Interviewer: A loop tryptophan marks this site, with several acidic residues around it. The target is a RelE family toxin from Corynebacterium, the toxin half of a type II toxin-antitoxin system, and the binder is an antibody Fv. Numbering runs sequentially along each chain, H: marks the heavy chain and L: the light.
Target sequence: MNLRPSVAWQIEFSPRARKAVRRLDKQVQRRLFQVLGDLSRLNDPRVRGKALVGGMSGLWRWRVGDYRVIAEIQDDTVTVLVVDVGHRGEIYR
Starting antibody, VH and VL: VH: QVQLVQSGAEVKKPGASVKVSCKASGYTLTNEYIHWVRQAPGQGLEWMGRIHPTYGVIKYAPRLQDRVTMTRDTSTSTVYMELSSLRSEDTAVYYCASGRGTIRYWGQGTTVTVSS VL: DVVMTQSPLSLPVTLGQPASISCKSSQSLLQSPGKNLLNWFQQRPGQSPRRLIYQASKRSPGVPDRFSGSGSGTDFTLKISRVEAEDVGVYYCLQIVQGLQLFGQGTRLEIK

The predicted pose of the binder on its target:
Amino acid sequence: MNLRPSVAWQIEFSPRARKAVRRLDKQVQRRLFQVLGDLSRLNDPRVRGKALVGGMSGLWRWRVGDYRVIAEIQDDTVTVLVVDVGHRGEIYR
Amino acid sequence: QVQLVQSGAEVKKPGASVKVSCKASGYTLTNEYIHWVRQAPGQGLEWMGRIHPTYGVIKYAPRLQDRVTMTRDTSTSTVYMELSSLRSEDTAVYYCASGRGTIRYWGQGTTVTVSS
Amino acid sequence: DVVMTQSPLSLPVTLGQPASISCKSSQSLLQSPGKNLLNWFQQRPGQSPRRLIYQASKRSPGVPDRFSGSGSGTDFTLKISRVEAEDVGVYYCLQIVQGLQLFGQGTRLEIK
Repeated sequence: MNLRPSVAWQIEFSPRARKAVRRLDKQVQRRLFQVLGDLSRLNDPRVRGKALVGGMSGLWRWRVGDYRVIAEIQDDTVTVLVVDVGHRGEIYR
Repeated sequence: QVQLVQSGAEVKKPGASVKVSCKASGYTLTNEYIHWVRQAPGQGLEWMGRIHPTYGVIKYAPRLQDRVTMTRDTSTSTVYMELSSLRSEDTAVYYCASGRGTIRYWGQGTTVTVSS
Repeated sequence: DVVMTQSPLSLPVTLGQPASISCKSSQSLLQSPGKNLLNWFQQRPGQSPRRLIYQASKRSPGVPDRFSGSGSGTDFTLKISRVEAEDVGVYYCLQIVQGLQLFGQGTRLEIK
């Protein structure tokens, strides 16, 4: 049995989110993956995020500078499914 | 109540493809994965993969990833599983099943027979 | 590769007596936050499977309390405290490993 550093939340990206990430500047991408890595090691990633309301009810968001990460938290499989990434002024439209 | 209704039985020749549908009724599949699981006669259950109909996220079982394709049609609340290059050992009952990450509700099954 | 092994493969039981089914993983599947992603399913003859237990020990709605699940890491157990005639069928464990769903090979429960 290998005891390796913590069991972590799995991060998955939807096709839409993956495309959005590829369009980001490389510096933003690096910061994004650093933030997601930090989230994956938390017991509950909700503690660093905010629940969305209205038409996005059931989703959560986190900040990466001027950008936002929108995800569904799937407790049953310990997975964070990133469904969108975008600039704060555009992502809620 | 959740109901998953699958397309009818199919008989295919080796080398052909089969496409099985799974339609949810009684609600919209917004936050549930649809899984596909097969069971050869007298044998156990084999997970084939899953698709999230809303977000299009797919994961295939590694053993089958070269032959299986899953798609969805959100306008009809239907998902599809297509298995190509059929062999006699693909003869099985094919189930769809729904769940938010764990399998919970099962369809009625679709018998696919592959024979010469 | 992770392998799920059930034992026994065939389980004849006298009505009213307890039954116990084991499911073992070749690797530990304990996940942070301490969740065991292990489910138990029952497949009665001629029927689709139904879920009995999720997260190793939680009963699905409508499942009688004579069914219980326990275990952690690599070793999991489904227990039936008093077997009834309707319990005849095949029982499968299912474990979720890095997004993959891995079934055990099944345990056929029969009444003696």
What holds the two together at the start?

Designer: The tryptophan is the target's Trp9. In the starting model, H:Arg50 forms a salt bridge with the target's Glu12, and H:Arg100 forms one with its Glu72. H:Tyr33 hydrogen-bonds to Gln74, H:Tyr55 and H:Val57 rest against Leu81, and L:Leu37 and L:Ile96 cover Thr77. All of this is computed: the structures are predictions, the effects are judged from their modelled interfaces, and nothing is measured. Whether any design really binds is unknown. Each round edits the parent, meaning the best design so far.

Interviewer: The first round puts serine in place of L:Gly34, in CDR-L1. What happens?

Designer: Predicted affinity decreases, so the parent stays. Neither glycine nor serine makes a steady contact with the target, so the contacts don't explain the drop.

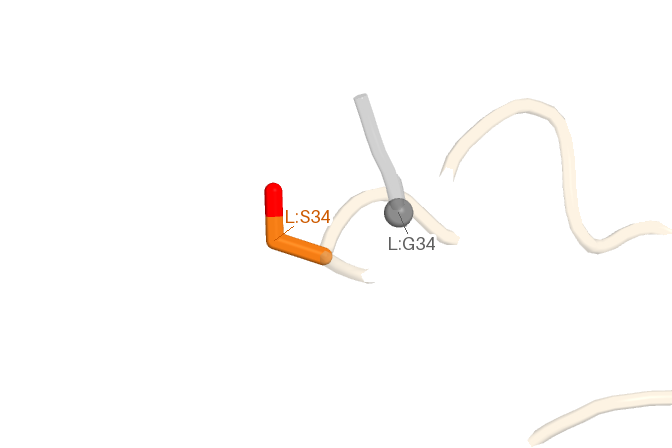
Serine in place of L:Gly34, with the old side chain gray and the new one orange; no target residue (blue elsewhere) is close enough to be drawn. Throughout, dashed lines are the polar contacts of just the one model drawn; some don't hold up in repeat predictions, and the text doesn't count them.

Interviewer: The next round makes two edits: phenylalanine in place of L:Leu37 in CDR-L1, and arginine in place of L:Ile96 in CDR-L3. How do they fare?

Designer: Predicted affinity decreases sharply, and both are dropped. In the parent, Leu37 covers the target's Thr77 and Val78, and Ile96 also covers Thr77. The edited complex has no reliable pose, so its new contacts can't be read. Arginine may suit this spot poorly because it brings charge where a nonpolar side chain sat, but the two edits can't be separated.

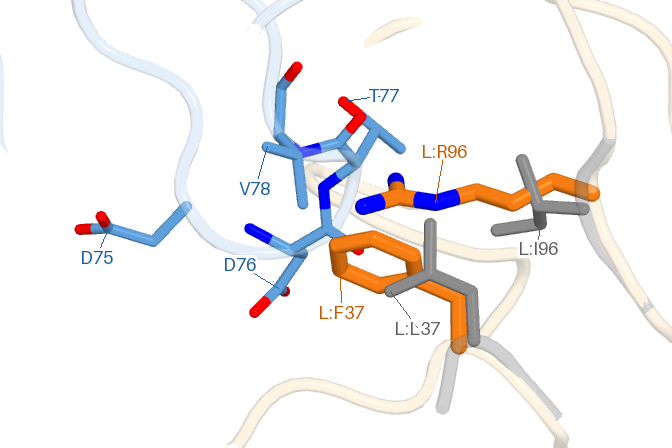
Arginine in place of L:Ile96 and phenylalanine in place of L:Leu37, laid onto the earlier pose, near the target's Asp75, Asp76, Thr77 and Val78.

Interviewer: What about serine in place of H:Arg100, in CDR-H3?

Designer: That sharply decreases predicted affinity, and the parent stands. Arg100 has a salt bridge with the target's Glu72. Serine carries no charge to replace it, which probably matters here, though the model doesn't settle on a trustworthy pose.

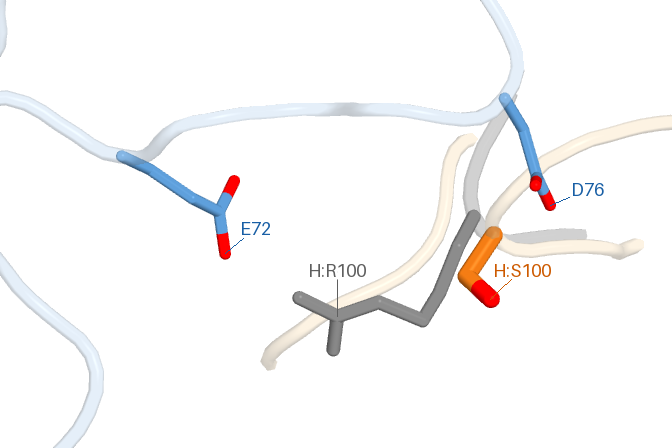
Serine in place of H:Arg100, laid onto the earlier pose, near the target's Glu72 and Asp76.

Interviewer: Staying near Glu72, this round puts lysine in place of H:His52, in CDR-H2.

Designer: Predicted affinity increases, and the lysine design becomes the parent. His52 only grazes the target's Glu72, Gln74 and Leu81. Lys52 forms a salt bridge with Glu72 and lies against Leu81, while H:Thr102 loses its contact with Asp76. The likely gain is a positive charge facing an acid.

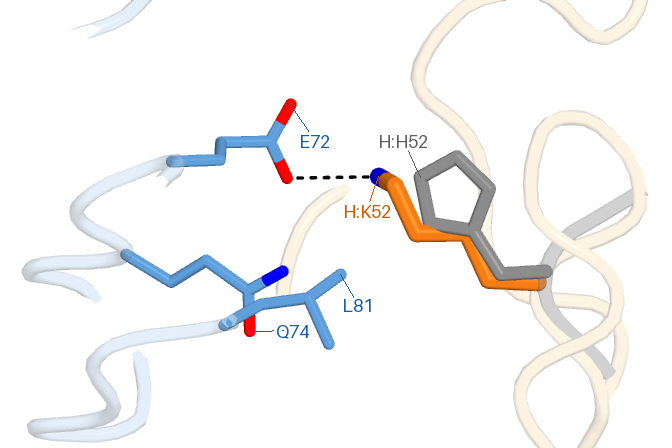
Lysine in place of H:His52, near the target's Glu72, Gln74 and Leu81.

Interviewer: Now isoleucine in place of H:Gly101, in CDR-H3. Does the added side chain find a place?

Designer: It seems not: predicted affinity decreases sharply, and the edit is dropped. Gly101 lightly touches the target's Asp76 and Thr77. With isoleucine the pose is no longer dependable. Its bulk may simply not fit so close to the target.

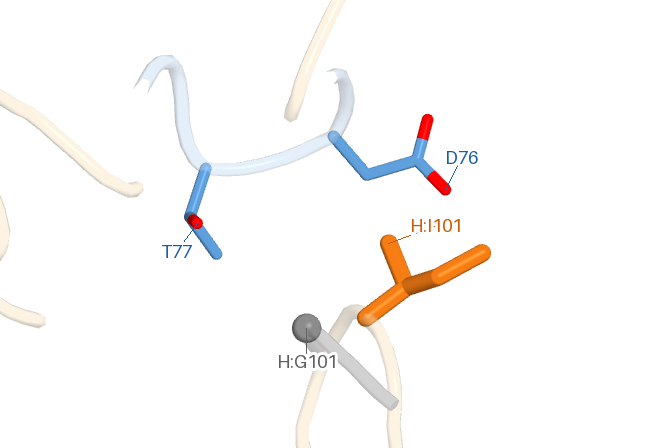
Isoleucine in place of H:Gly101, near the target's Asp76 and Thr77.

Interviewer: Two CDR-L1 edits come together here: alanine in place of L:Gln31 and leucine in place of L:Pro33.

Designer: Predicted affinity increases, and both edits enter the parent. Gln31 has slight contact with the target's Val7, whereas Ala31 sits against Val7 and Val78. Pro33 grazes Val7 and Asn43, whereas Leu33 covers Trp9, Asn43, Asp44 and Asp75, and its backbone hydrogen-bonds to Asn43. Nearby, L:Leu30 and L:Ser32 gain backbone hydrogen bonds with Val7, and Ser32 reaches Trp9. More nonpolar contact is a plausible cause, but the credit can't be divided between the edits.

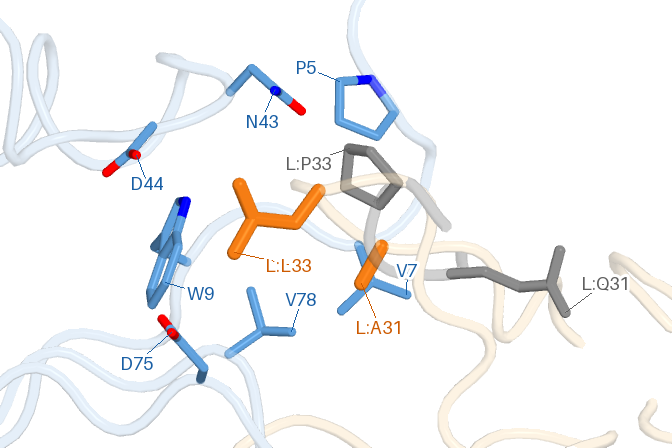
Leucine in place of L:Pro33 and alanine in place of L:Gln31, near the target's Pro5, Val7, Trp9, Asn43, Asp44, Asp75 and Val78.

Interviewer: Next, leucine in place of H:Lys52, paired with serine in place of L:Leu37.

Designer: This round sharply decreases predicted affinity, so the parent keeps both residues. Lys52 holds the salt bridge with the target's Glu72, and Leu37 covers Thr77 and Val78. The edited pose is too uncertain to read. Leucine has no charge to offer Glu72, which may contribute, but the serine edit could matter as much.

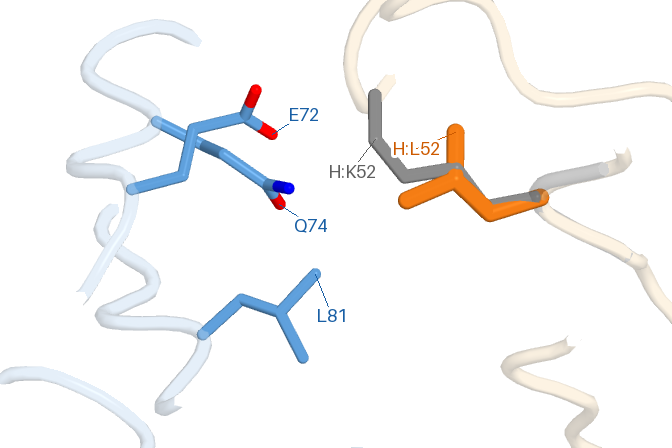
Leucine in place of H:Lys52, laid onto the earlier pose, near the target's Glu72, Gln74 and Leu81.

Interviewer: Then asparagine in place of L:Leu37, on its own.

Designer: Predicted affinity decreases sharply, and this time a single edit is responsible. Leu37 covers the target's Thr77 and Val78; Asn37 merely brushes Asp76 and Val78. The loop's contacts with Val7 through L:Leu30, L:Ala31 and L:Ser32 also go, though Ser32's side chain gains a hydrogen bond to the backbone of Asn43. A polar side chain is probably a poor substitute in this nonpolar contact. The parent is unchanged.

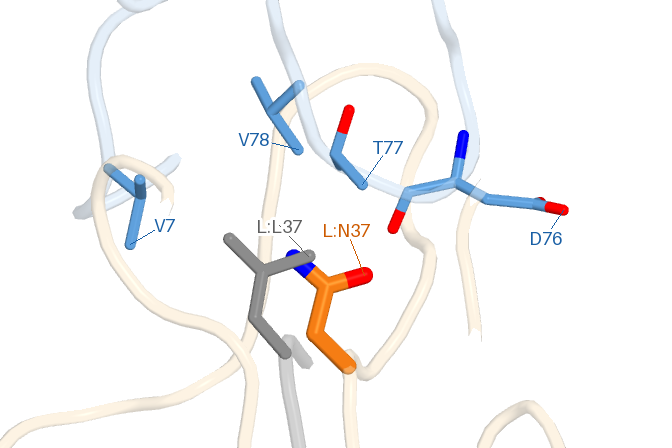
Asparagine in place of L:Leu37, near the target's Val7, Asp76, Thr77 and Val78.

Interviewer: This round has isoleucine in place of L:Ala31 and asparagine in place of L:Leu33.

Designer: Together they sharply decrease predicted affinity, and neither is kept. Ile31 stays against the target's Val78 but loses Val7. Asn33 gives up Trp9, Asn43 and Asp44 and only skims Asp75. Losing leucine's nonpolar surface may hurt, but the edits aren't tested apart.

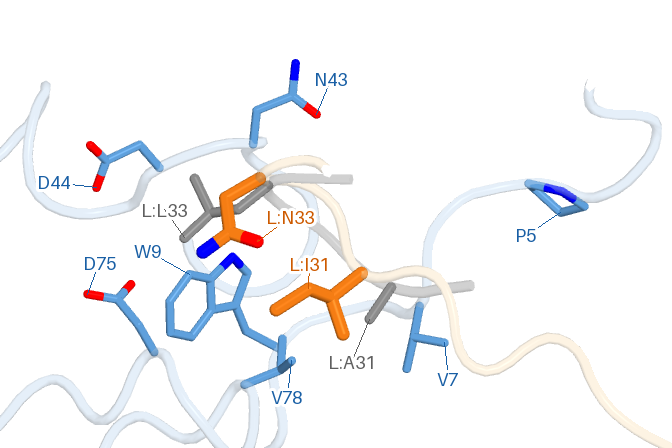
Asparagine in place of L:Leu33 and isoleucine in place of L:Ala31, near the target's Pro5, Val7, Trp9, Asn43, Asp44, Asp75 and Val78.

Interviewer: Glutamine in place of H:Tyr33, in CDR-H1, now joins glutamate in place of L:Leu33.

Designer: Predicted affinity again decreases sharply, leaving the parent as it is. Gln33 keeps the hydrogen bond to the target's Gln74 but loses the tyrosine's broader contact. Glu33 forms a salt bridge with the target's Arg46, yet lies near Asp44 and Asp75. Repulsion between like charges may outweigh that bridge, though the glutamine edit could share the blame.

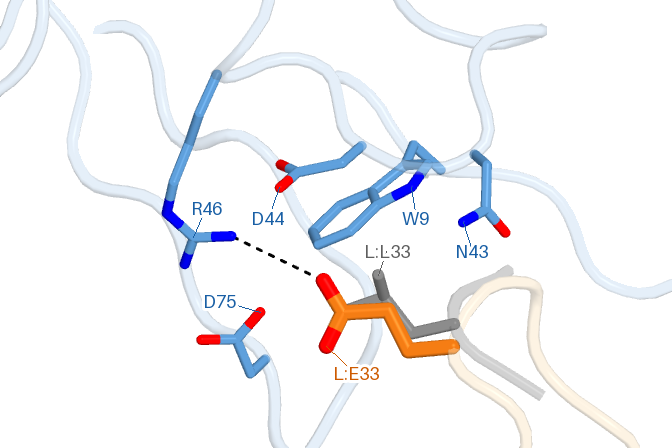
Glutamate in place of L:Leu33, near the target's Trp9, Asn43, Asp44, Arg46 and Asp75.

Interviewer: And asparagine in place of H:Lys52 with proline in place of L:Leu33?

Designer: A sharp decrease in predicted affinity, so both are set aside. Asn52 loses the salt bridge with the target's Glu72 and only touches Gln74 and Leu81 in passing. Pro33 still covers Trp9 but loses Asn43, Asp44 and Asp75. The missing positive charge may be part of the cause; the pair leaves the shares unknown.

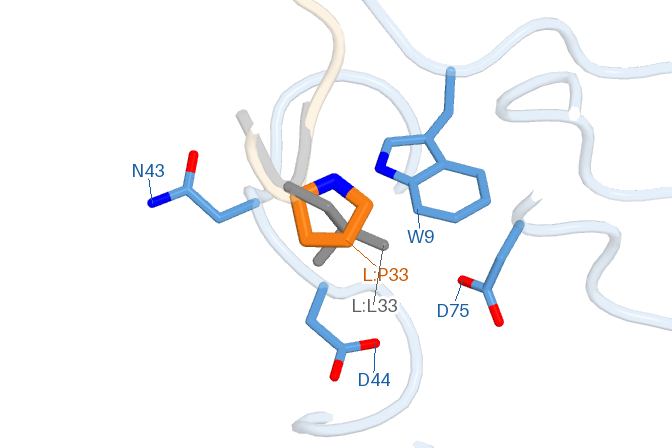
Proline in place of L:Leu33, near the target's Trp9, Asn43, Asp44 and Asp75.

Interviewer: Histidine in place of H:Lys59, in CDR-H2, comes with aspartate in place of L:Ser28, in CDR-L1.

Designer: Predicted affinity decreases sharply, and the parent remains. Lys59 barely meets the target's Gln10 and Glu12, while His59 gains a hydrogen bond to Glu12. Asp28, like Ser28, has only faint contact with Val7. L:Leu33 loses Asp44 and Asp75, and L:Ser32 loses its backbone bond with Val7. These contacts don't show why either edit would disturb that loop.

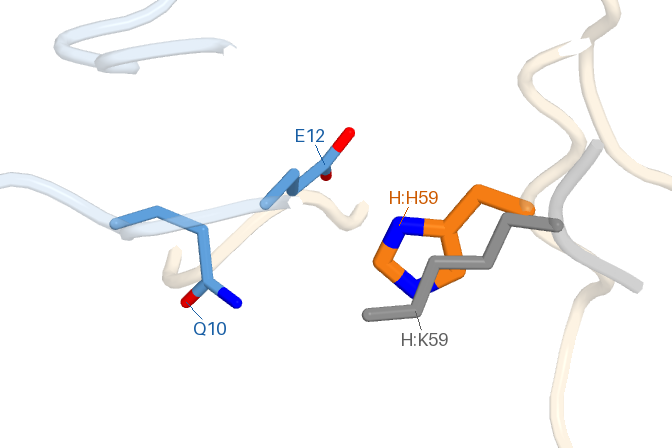
Histidine in place of H:Lys59, near the target's Gln10 and Glu12.

Interviewer: Two neighbors in CDR-L1 change here: isoleucine in place of L:Ser32 and tyrosine in place of L:Gly34.

Designer: They bring a sharp decrease in predicted affinity, and the parent holds. Ser32 hydrogen-bonds to the target's Val7, Leu42 and Trp9, and also lies against Trp9 and Asn43. Ile32 keeps only a faint touch on Val7. Tyr34 gains contact with Val78, but L:Ala31 loses both Val7 and Val78. Isoleucine's side chain can't hydrogen-bond, a likely handicap here, though the tyrosine may also contribute.

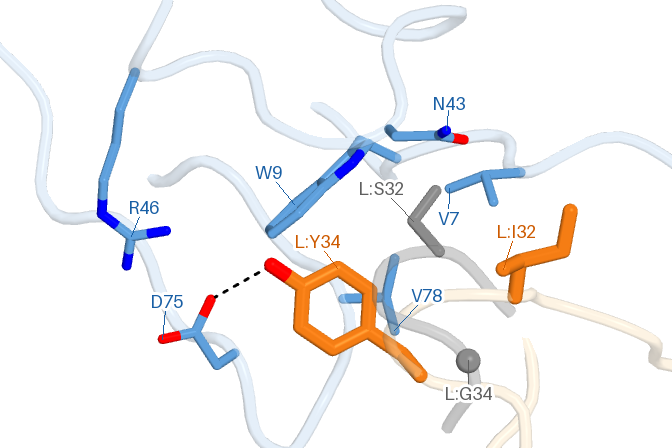
Isoleucine in place of L:Ser32 and tyrosine in place of L:Gly34, with the old binder laid onto the new pose, near the target's Val7, Trp9, Asn43, Arg46, Asp75 and Val78.

Interviewer: Now isoleucine in place of L:Leu30 and phenylalanine in place of L:Leu33.

Designer: Predicted affinity decreases sharply, and neither edit carries forward. Leu30 loses its backbone hydrogen bonds with the target's Ser6 and Val7. Phe33 keeps Asp44 but gives up Trp9, Asn43 and Asp75. The larger aromatic ring may fit this pocket of contacts less well than leucine, but the isoleucine edit clouds the picture.

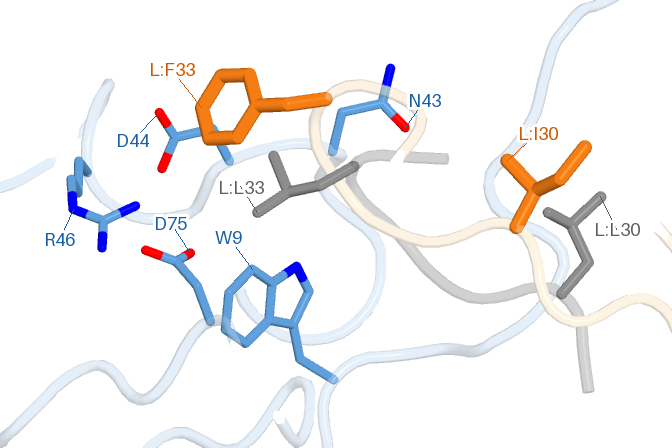
Phenylalanine in place of L:Leu33 and isoleucine in place of L:Leu30, near the target's Trp9, Asn43, Asp44, Arg46 and Asp75.

Interviewer: Aspartate in place of H:Val57, in CDR-H2, is combined with leucine in place of L:Gly34.

Designer: This pair sharply decreases predicted affinity and is dropped. Val57 lies against the target's Ser14 and Leu81, while Gly34 just touches Asn43. No edited contacts can be trusted in the resulting pose. A charged aspartate is probably unwelcome beside nonpolar Leu81, but the leucine may matter too.

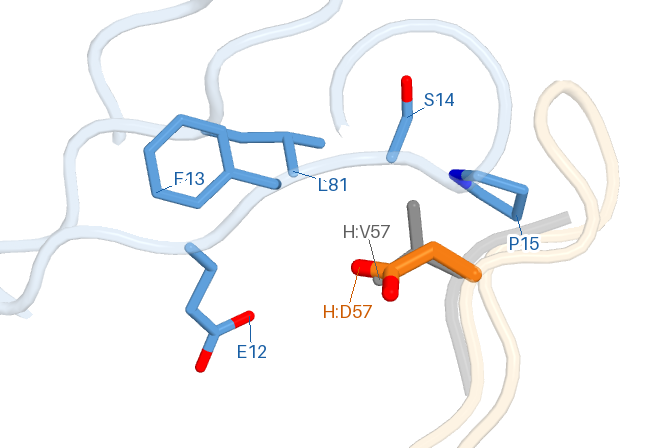
Aspartate in place of H:Val57, laid onto the earlier pose, near the target's Glu12, Phe13, Ser14, Pro15 and Leu81.

Interviewer: What do leucine in place of H:Gly56, in CDR-H2, and serine in place of L:Ala31 do?

Designer: Predicted affinity holds about level, so the parent isn't replaced. Leu56 touches the target's Pro15 as lightly as glycine does. Ser31 has weaker contact with Val7 and Val78, and L:Ser32 loses Trp9, but L:Leu37 gains Val7. These gains and losses may roughly cancel.

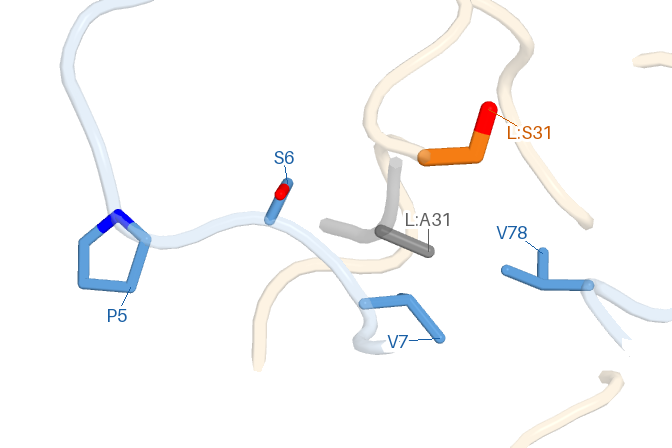
Serine in place of L:Ala31, near the target's Pro5, Ser6, Val7 and Val78.

Interviewer: Lysine in place of H:Arg50, in CDR-H2, is tried with arginine in place of L:Ser28.

Designer: Predicted affinity decreases, and both are left out. Lys50 is still positively charged but only grazes the target's Glu12, so Arg50's salt bridge disappears. Arg28 finds no steady partner, and L:Ala31 loses Val7 and Val78. The lost salt bridge is a likely factor, not an isolated one.

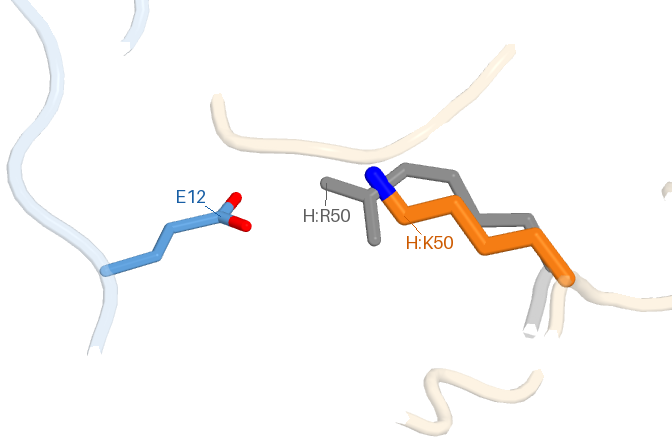
Lysine in place of H:Arg50, near the target's Glu12.

Interviewer: Leucine in place of H:Gly56 returns, this time with leucine in place of L:Gly99, in CDR-L3.

Designer: Predicted affinity increases, and both edits join the parent. Gly99 barely reaches the target's Gln10 and Glu12; Leu99 lies firmly against them. H:Val57 also gains contact with Glu12, while Leu56 still only brushes Pro15. Leu99's larger side chain plausibly helps, but it isn't tested alone.

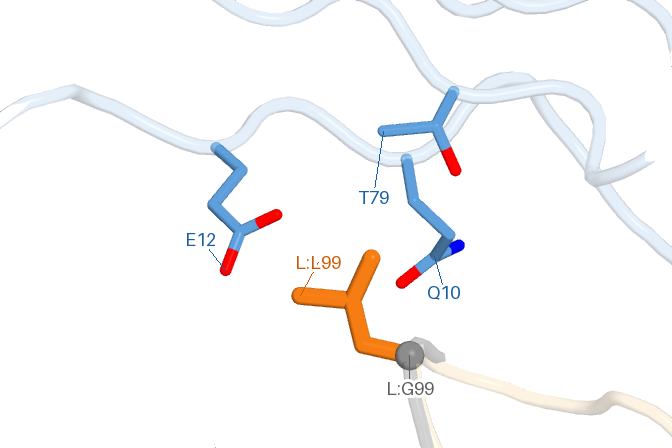
Leucine in place of L:Gly99, near the target's Gln10, Glu12 and Thr79.

Interviewer: Which design stands as the overall best?

Designer: This newest parent, with a large increase in predicted affinity over the start. It carries H:Lys52, H:Leu56, L:Ala31, L:Leu33 and L:Leu99.
Final antibody, VH and VL: VH: QVQLVQSGAEVKKPGASVKVSCKASGYTLTNEYIHWVRQAPGQGLEWMGRIKPTYLVIKYAPRLQDRVTMTRDTSTSTVYMELSSLRSEDTAVYYCASGRGTIRYWGQGTTVTVSS VL: DVVMTQSPLSLPVTLGQPASISCKSSQSLLASLGKNLLNWFQQRPGQSPRRLIYQASKRSPGVPDRFSGSGSGTDFTLKISRVEAEDVGVYYCLQIVQLLQLFGQGTRLEIK

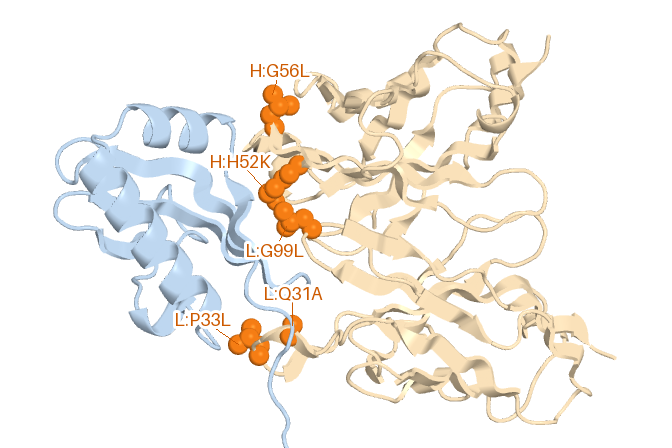
The whole final complex, with the target pale blue, the binder pale orange, and the side chains that differ from the start as orange spheres.

Interviewer: So what does this target want from a binder?

Designer: The predictions favor positive charge facing its acids: H:Arg50 at Glu12 and H:Lys52 at Glu72. Lysine at 52 improves the prediction by itself, while lysine at 50 loses the salt bridge in a paired round. H:Arg100 matters in the starting design, but it isn't retested once Lys52 is present.

They also favor modest nonpolar side chains on the light chain. L:Leu37 belongs against Thr77 and Val78, where asparagine alone is costly. Leucine is the best residue tried at L:33, beside Trp9 and Asn43; proline, asparagine, glutamate and phenylalanine all do worse there, each alongside another edit. Small alanine suits L:31, with serine possibly tolerated, and L:Leu99 appears useful near Gln10 and Glu12.

L:Ser32 is worth keeping for its hydrogen bonds, and H:Tyr33 for its contact with Gln74, though both rest on paired evidence. Avoid bulk at H:Gly101 and serine at L:Gly34, each unfavorable alone. Be wary of acidic side chains near Asp44 and Asp75, or beside Leu81.